# Fitting a minibinder to a surface of mixed charge and nonpolar patches

A surface that mixes nonpolar side chains with charged ones poses an awkward problem. Covering the nonpolar groups is favorable, but any polar neighbor stripped of water along the way needs a new partner. The site considered here, on a DUF2089 domain-containing protein from a Chloroflexota bacterium, is such a surface: largely helical, with leucines and tyrosines scattered among acidic and basic residues.

Target sequence: MHPLPSQCPICGGEVVVTQINCRDCNTTIDGQFSSRTFSQLTPKQMDFVETFVRLEGKITHMEKELGYSYPTIRKLLHDVIRALGYEPGGDDTSELSEKERQKILTDLDEGAISYEDAMKLLKDEEK

Starting minibinder, 91 residues: SLSMKQITKIIKMALADMAEDIEKEFPDDKEAKKLIKEAEKIIKSGKKDKKEGKKGLELMKKMIDYMMDSGMFGNVLIYAELFQRLLKRLS

Structure prediction before any mutation:
Amino acid sequence: MHPLPSQCPICGGEVVVTQINCRDCNTTIDGQFSSRTFSQLTPKQMDFVETFVRLEGKITHMEKELGYSYPTIRKLLHDVIRALGYEPGGDDTSELSEKERQKILTDLDEGAISYEDAMKLLKDEEK
Amino acid sequence: SLSMKQITKIIKMALADMAEDIEKEFPDDKEAKKLIKEAEKIIKSGKKDKKEGKKGLELMKKMIDYMMDSGMFGNVLIYAELFQRLLKRLS
Repeated sequence: MHPLPSQCPICGGEVVVTQINCRDCNTTIDGQFSSRTFSQLTPKQMDFVETFVRLEGKITHMEKELGYSYPTIRKLLHDVIRALGYEPGGDDTSELSEKERQKILTDLDEGAISYEDAMKLLKDEEK
Repeated sequence: SLSMKQITKIIKMALADMAEDIEKEFPDDKEAKKLIKEAEKIIKSGKKDKKEGKKGLELMKKMIDYMMDSGMFGNVLIYAELFQRLLKRLS
């Protein structure tokens, strides 16, 4: 028995379950049933979620167990949130790429800009 | 390039920013209060030698870990990247 596909294998469209059968009493129920929950996650994303829950969301423990950096774990979590149909929280406000952040930190490290000016550039402060 | 006094000053400024962020988010948490008190001691010490810088950096790591494990995802990336730079300077 195969797992229920979350996307049409032909066109990638949304899958809706229209019939279920109870294997115990052989009752068939017709309708429109959603596969709402975590079925839209890839197997890899599901493994990540299971690890996240088991470690109680402790990122430092996830870094140790998975061997990933904090930015990587943050990205994977945000990918899961989007796959579930939500947008990640607004506390991730940086529009800067990693390259742009490292340039600013290099300027700080070389003394070309102050700490205050570096933080203003790195933080996406409200207008 | 930056002197040891300047590096230690940067560490103390980062500690002050992180302490403010943690206090705003978790004003009643016991672990948060401990970290904030430790940060205040280092900030107020006036020392800017390498030993004081290393103490500050060690606390900076603890505060970053607290923020990551408490779901404070805002500026944590910035602090973590800054920490790596400062760690290289003091190693």

All structures and binding outcomes here come from computational prediction, not from measurement. Each variant is built on, and compared with, the best design so far, called the incumbent.

## 1. N75T and L82E

N75T with L82E versus the starting design: a large predicted advantage to the starting design. Originally, the binder's loop residue N75 rests against target K123, and L82 in its fourth helix meets target L105. The variant cannot be placed reliably on the target. Putting a carboxylate against a leucine is a plausible cause, but the two substitutions are not tested separately. Neither is kept.

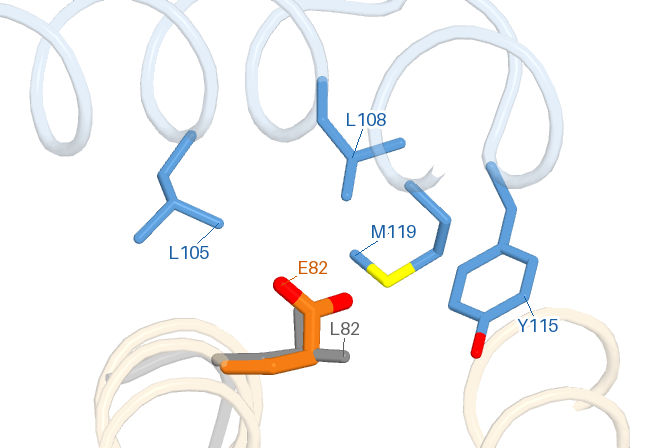
L82E near target L105, L108, Y115 and M119, with the variant laid onto the earlier pose, the old side chain gray, the new one orange and target residues blue. Here and below, any dashes link polar atoms that lie close in one sampled model; the description keeps to bonds found in a majority of the models.

## 2. N75K

Variant N75K gives a loss in predicted affinity and is dropped. The lysine gives up the asparagine's contact with target K123 and only grazes target D91, while binder L77 loses its packing against target R101. Repulsion between the new lysine and target K123 may be responsible.

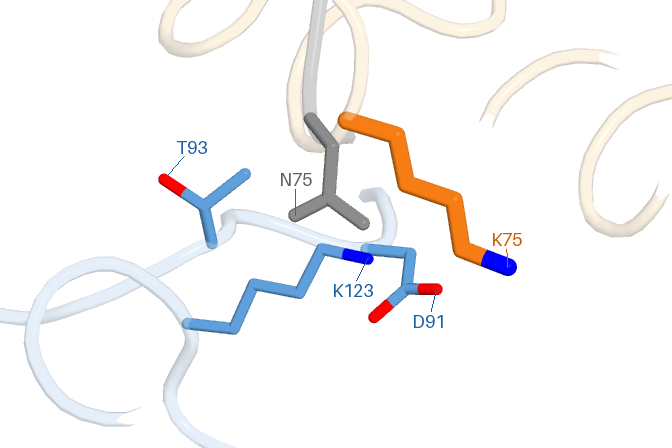
N75K with target D91, T93 and K123.

## 3. F73Y

The F73Y mutant is expected to bind less avidly than the incumbent, which stays. The binder's loop phenylalanine lies against target I59 and Y70, whereas tyrosine only brushes these and target R74 and D91. Binder L77 and E81 also stop packing against target R101. The sole chemical difference is a hydroxyl, which may be hard to accommodate in these partly nonpolar surroundings.

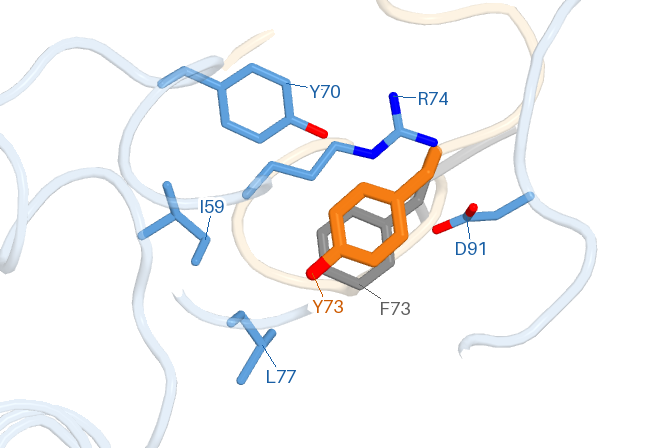
F73Y with target I59, Y70, R74, L77 and D91.

## 4. I10Q

Computationally, the binder carrying I10Q compares very unfavorably with the incumbent and is discarded. I10, in the binder's first helix, sits against target L108 and Y115. With glutamine there, no dependable bound arrangement emerges. The likely reading is that this patch needs a nonpolar partner, since an amide pays a price for leaving water.

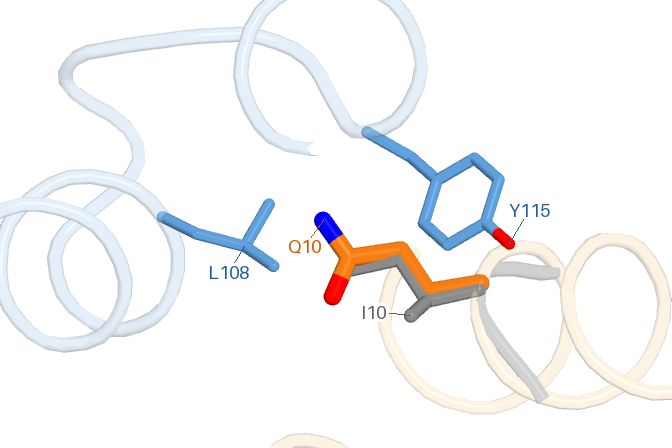
I10Q laid onto the earlier pose, with target L108 and Y115.

## 5. F73I

The binder with F73I is a comparable predicted hit to the incumbent, so F73 remains. Isoleucine leaves target I59 and Y70 for target G90 and D91, and binder D17 loses its salt bridge to target K123. The new packing may offset the old. Losing I59 and Y70 therefore seems insufficient by itself to explain the tyrosine result.

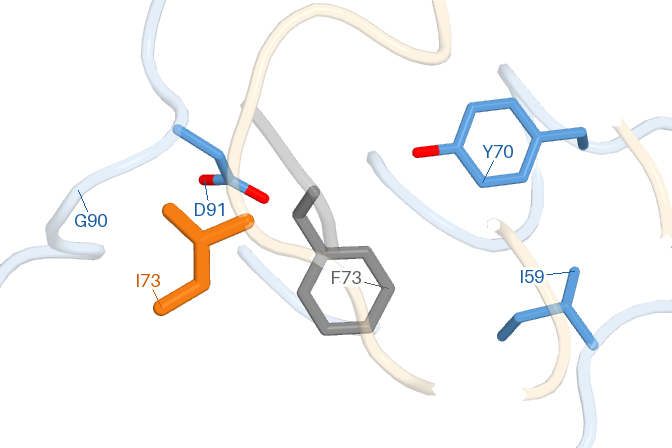
F73I with target I59, Y70, G90 and D91.

## 6. A80M

A80M versus the incumbent in predicted binding: advantage to the variant. Alanine at this position in the binder's fourth helix has no consistent target contact, but methionine reaches target Y70. Its long, flexible, nonpolar side chain suits an aromatic ring, which probably explains the gain despite the loss of the salt bridge from binder D17 to target K123. A80M is carried forward.

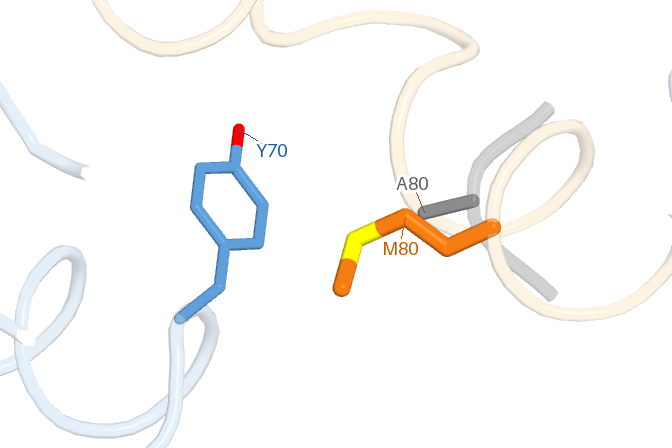
A80M with target Y70.

## 7. D69E

Variant D69E lowers predicted affinity and is not kept. D69, in the binder's third helix, lies against target K58 and T60 and hydrogen-bonds to the backbone of target I59 and T60, as well as to the T60 side chain. Glutamate retains only the K58 contact, and binder D65 also comes away from target T60. The charge is unchanged, so the extra methylene probably puts the carboxylate out of register with its partners.

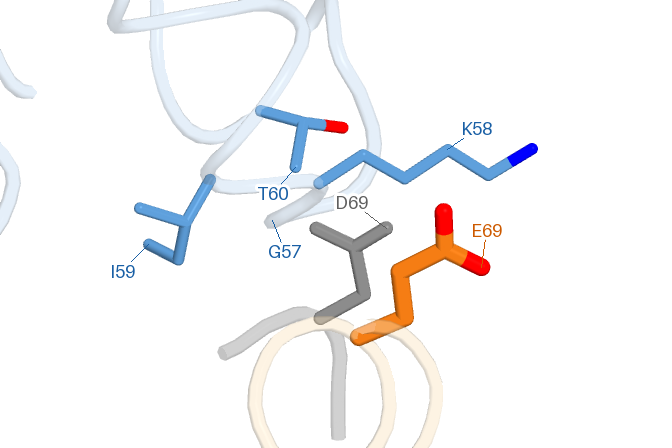
D69E with target G57, K58, I59 and T60.

## 8. L2M

The L2M mutant is expected to bind about as well as the incumbent, so L2 stays. This leucine, near the binder's N terminus, touches target D109 and G111, while methionine keeps only D109. The G111 contact appears to matter little by itself.

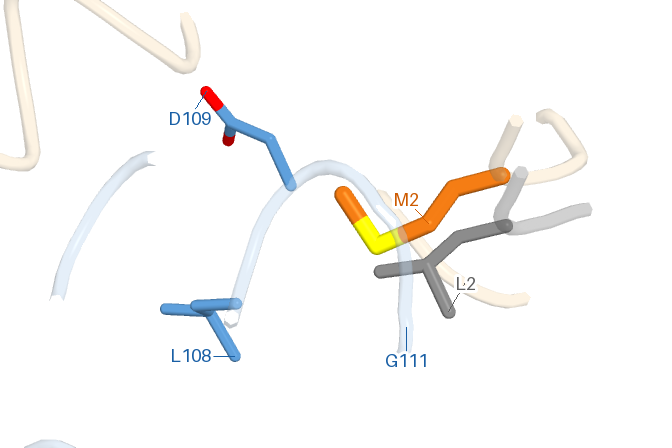
L2M with target L108, D109 and G111.

## 9. D17G

Computationally, the binder carrying D17G binds comparably to the incumbent, which is retained. Glycine removes both a hydrogen bond and packing between the binder's first helix and target Y115. The contacts do not explain the tie, although a hydrogen bond can be worth little when water offers a similar one.

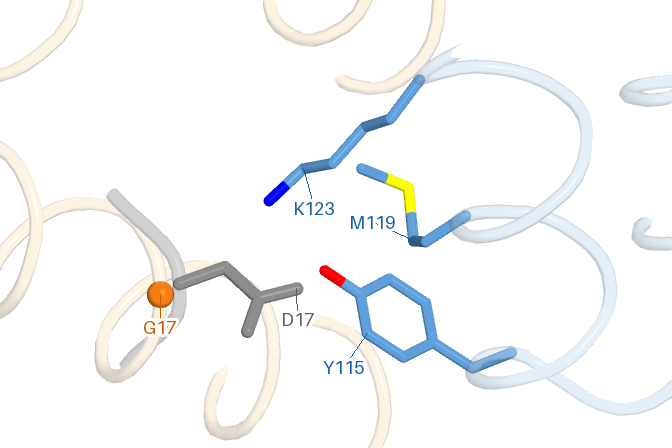
D17G with target Y115, M119 and K123.

## 10. M68K

The binder with M68K is a stronger predicted hit than the incumbent. Methionine, in the binder's third helix, lies against target I59, T60 and Y70. Lysine preserves that packing and adds a salt bridge to target E63. Its hydrocarbon stem apparently does the methionine's job while its charged tip finds a partner. M68K joins A80M in the incumbent.

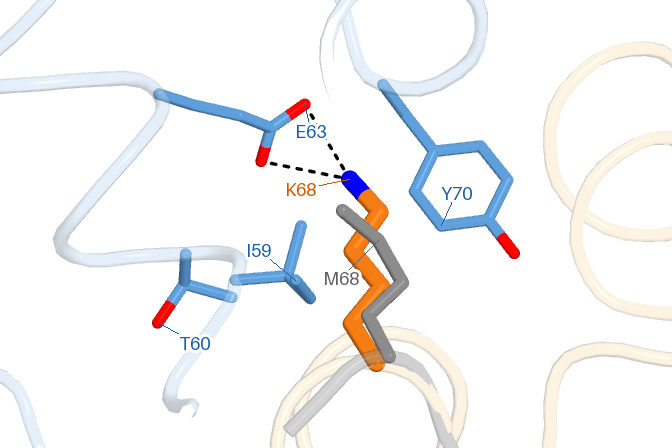
M68K with target I59, T60, E63 and Y70.

## 11. K68Y

K68Y versus the incumbent: a large predicted advantage to the incumbent, so K68 stays. Tyrosine still meets target Y70 but loses target I59, T60 and the E63 salt bridge. Binder M80 also parts from target Y70, and a new salt bridge from binder D21 to target K123 does not make up the difference. A rigid ring seems ill suited to a space where flexible methionine and lysine both fit.

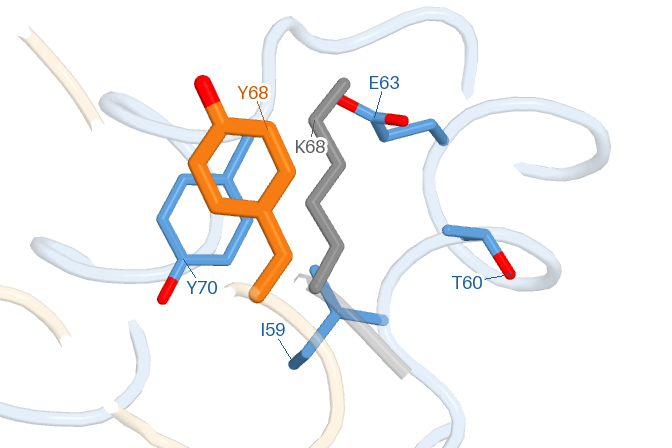
K68Y with target I59, T60, E63 and Y70.

## 12. I10F and A14M

The variant with I10F and A14M shows a loss in predicted affinity, and neither substitution is kept. Both original residues, in the binder's first helix, touch target Y115. F10 keeps that contact but trades target L108 for E116 and M119, while M14 merely skims target M119. Binder M13 loses target Y115, and binder L2 shifts onto it from target D109 and G111. Added bulk may displace the helix, though neither substitution can be blamed alone.

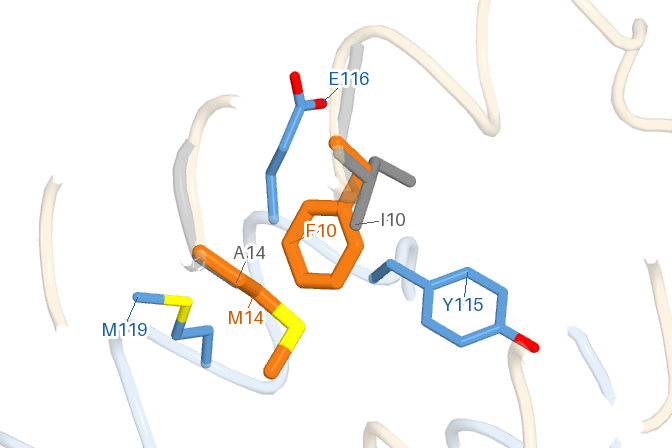
I10F and A14M, with the old binder laid onto the new pose, beside target Y115, E116 and M119.

## 13. D69F and L82M

The mutant with D69F and L82M is expected to bind far less avidly than the incumbent and is discarded. Phenylalanine cannot make the aspartate's side-chain hydrogen bonds and has only glancing contact with target K58, T60 and H61. Binder M82 keeps target L105 and adds Y115. Given the D69E result, position 69 is the likelier cause, although L82M is not tested alone.

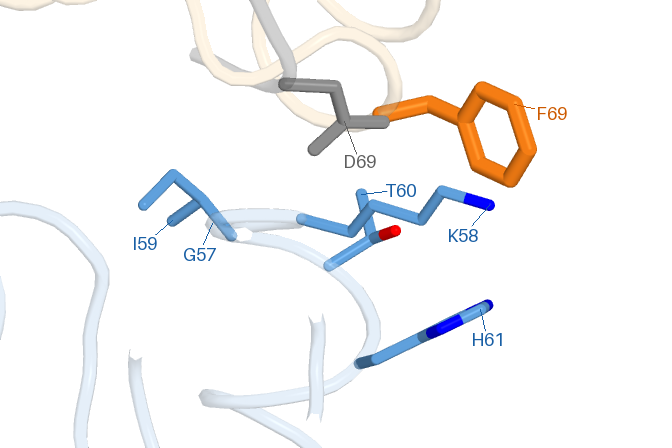
D69F with target G57, K58, I59, T60 and H61.

## 14. Y79F

Computationally, the binder carrying Y79F binds much as the incumbent does, and Y79 remains. Either ring, projecting from the binder's fourth helix, rests on target M119. The hydroxyl thus appears dispensable here.

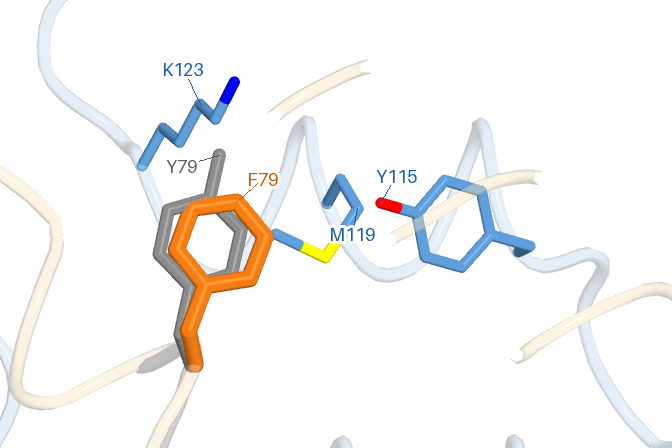
Y79F with target Y115, M119 and K123.

## 15. G74H

The binder with G74H is predicted to be a hit comparable to the incumbent and is not adopted. The loop glycine scarcely reaches target R74, whereas histidine lies against target K127. Salt bridges also appear from binder D17 to target K123 and from binder R85 to target D109. These additions bring no clear benefit, and the contacts alone do not say why.

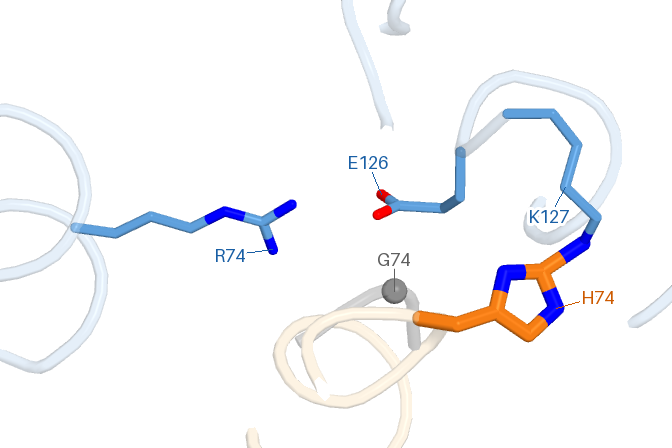
G74H with target R74, E126 and K127.

## 16. F73M

F73M versus the incumbent in predicted binding: a tie, so F73 stays. In the current incumbent, this residue contacts target I59, Y70 and R74, with a backbone hydrogen bond to R74. Methionine packs against target R74 and G90 and lacks that bond. As with isoleucine, a nonpolar side chain seems able to find an alternative resting place of similar value.

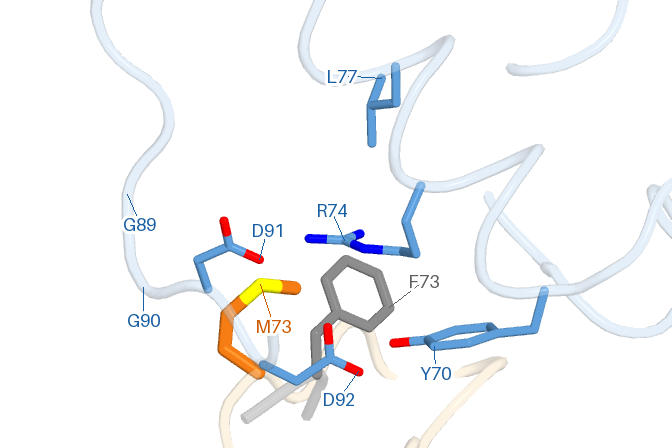
F73M with target Y70, R74, L77, G89, G90, D91 and D92.

## 17. T8V and F73W

The variant with T8V and F73W gives a gain in predicted affinity. Position 8, in the binder's first helix, makes no lasting target contact with either side chain. W73 keeps target I59 and R74, adds target F52 and L77, and trades packing against target Y70 for a backbone hydrogen bond to it, replacing the one to R74. The larger ring plausibly fills more of this nonpolar patch, but an indirect contribution from V8 cannot be excluded. Both substitutions are carried forward.

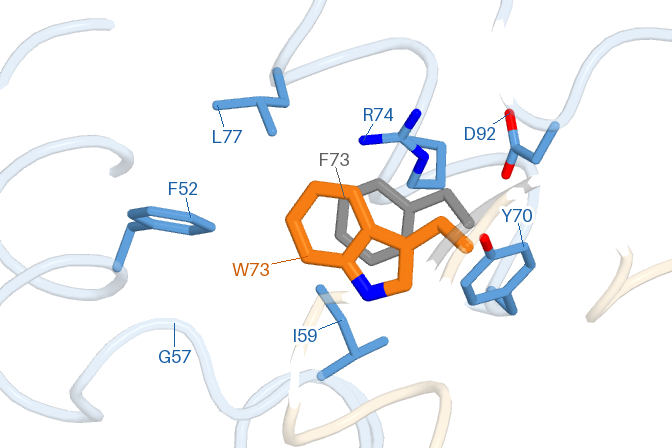
F73W with target F52, G57, I59, Y70, R74, L77 and D92.

## 18. D69L

The D69L mutant is expected to bind far less avidly than the incumbent, so D69 stays. Leucine touches target H61 and makes a backbone hydrogen bond to target T60, but the aspartate's network is gone. Binder D65 loses target T60, and binder K68 loses target T60 and Y70. New hydrogen bonds to the backbone of target G57 and I59 do not compensate. Leucine roughly shares aspartate's branched shape, which suggests that the carboxylate itself matters.

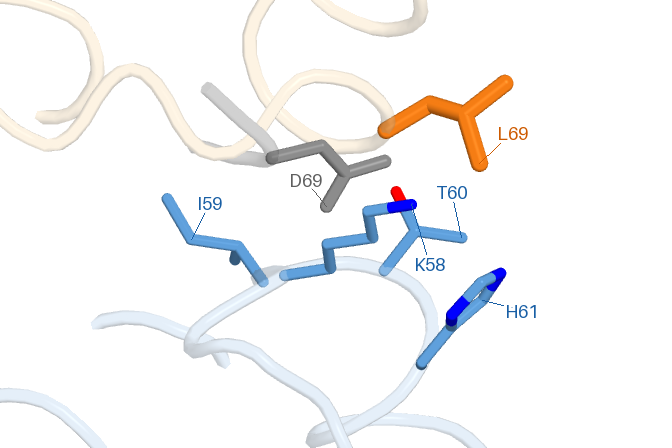
D69L with target K58, I59, T60 and H61.

## The final design

The best design is variant 17, which carries T8V, M68K, F73W and A80M. Its predicted binding is far better than that of the starting design, and its interface is modelled with confidence.

Final sequence: SLSMKQIVKIIKMALADMAEDIEKEFPDDKEAKKLIKEAEKIIKSGKKDKKEGKKGLELMKKMIDYMKDSGMWGNVLIYMELFQRLLKRLS

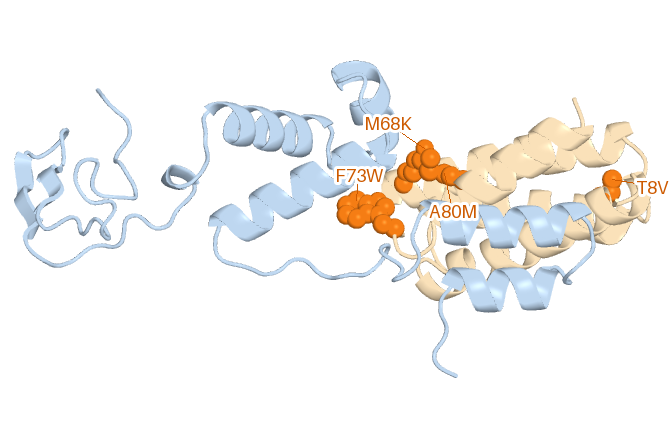
The whole final complex, with the target pale blue, the binder pale orange and the side chains that differ from the start as orange spheres.

## What this target wants from a binder

Around target I59, T60 and Y70, the predictions favor a precise polar anchor surrounded by packing. The anchor is aspartate at binder position 69, where even glutamate falls short. Binder position 68 does best with lysine, whose flexible stem packs while its charge reaches target E63, and methionine at binder position 80 adds contact with target Y70. Binder position 73 accepts several nonpolar side chains. Tryptophan, reaching target F52 and L77, is the favored choice, although it is tested only alongside T8V.

Around target L105, L108 and Y115, the predictions favor keeping nonpolar side chains of modest size: binder I10 and, on the weaker evidence of paired substitutions, A14 and L82. Binder E81, R85 and R89 supply polar contacts to target R101, Q102, T106 and D109, but their importance is untested. Binder positions 2, 17, 74 and 79 each tolerate the one substitution tried.

The predictions argue against polar groups or crowding on the nonpolar patch at target L105, L108 and Y115, lysine at binder position 75 beside target K123, tyrosine at binder position 68 or 73, and every tested replacement of binder D69.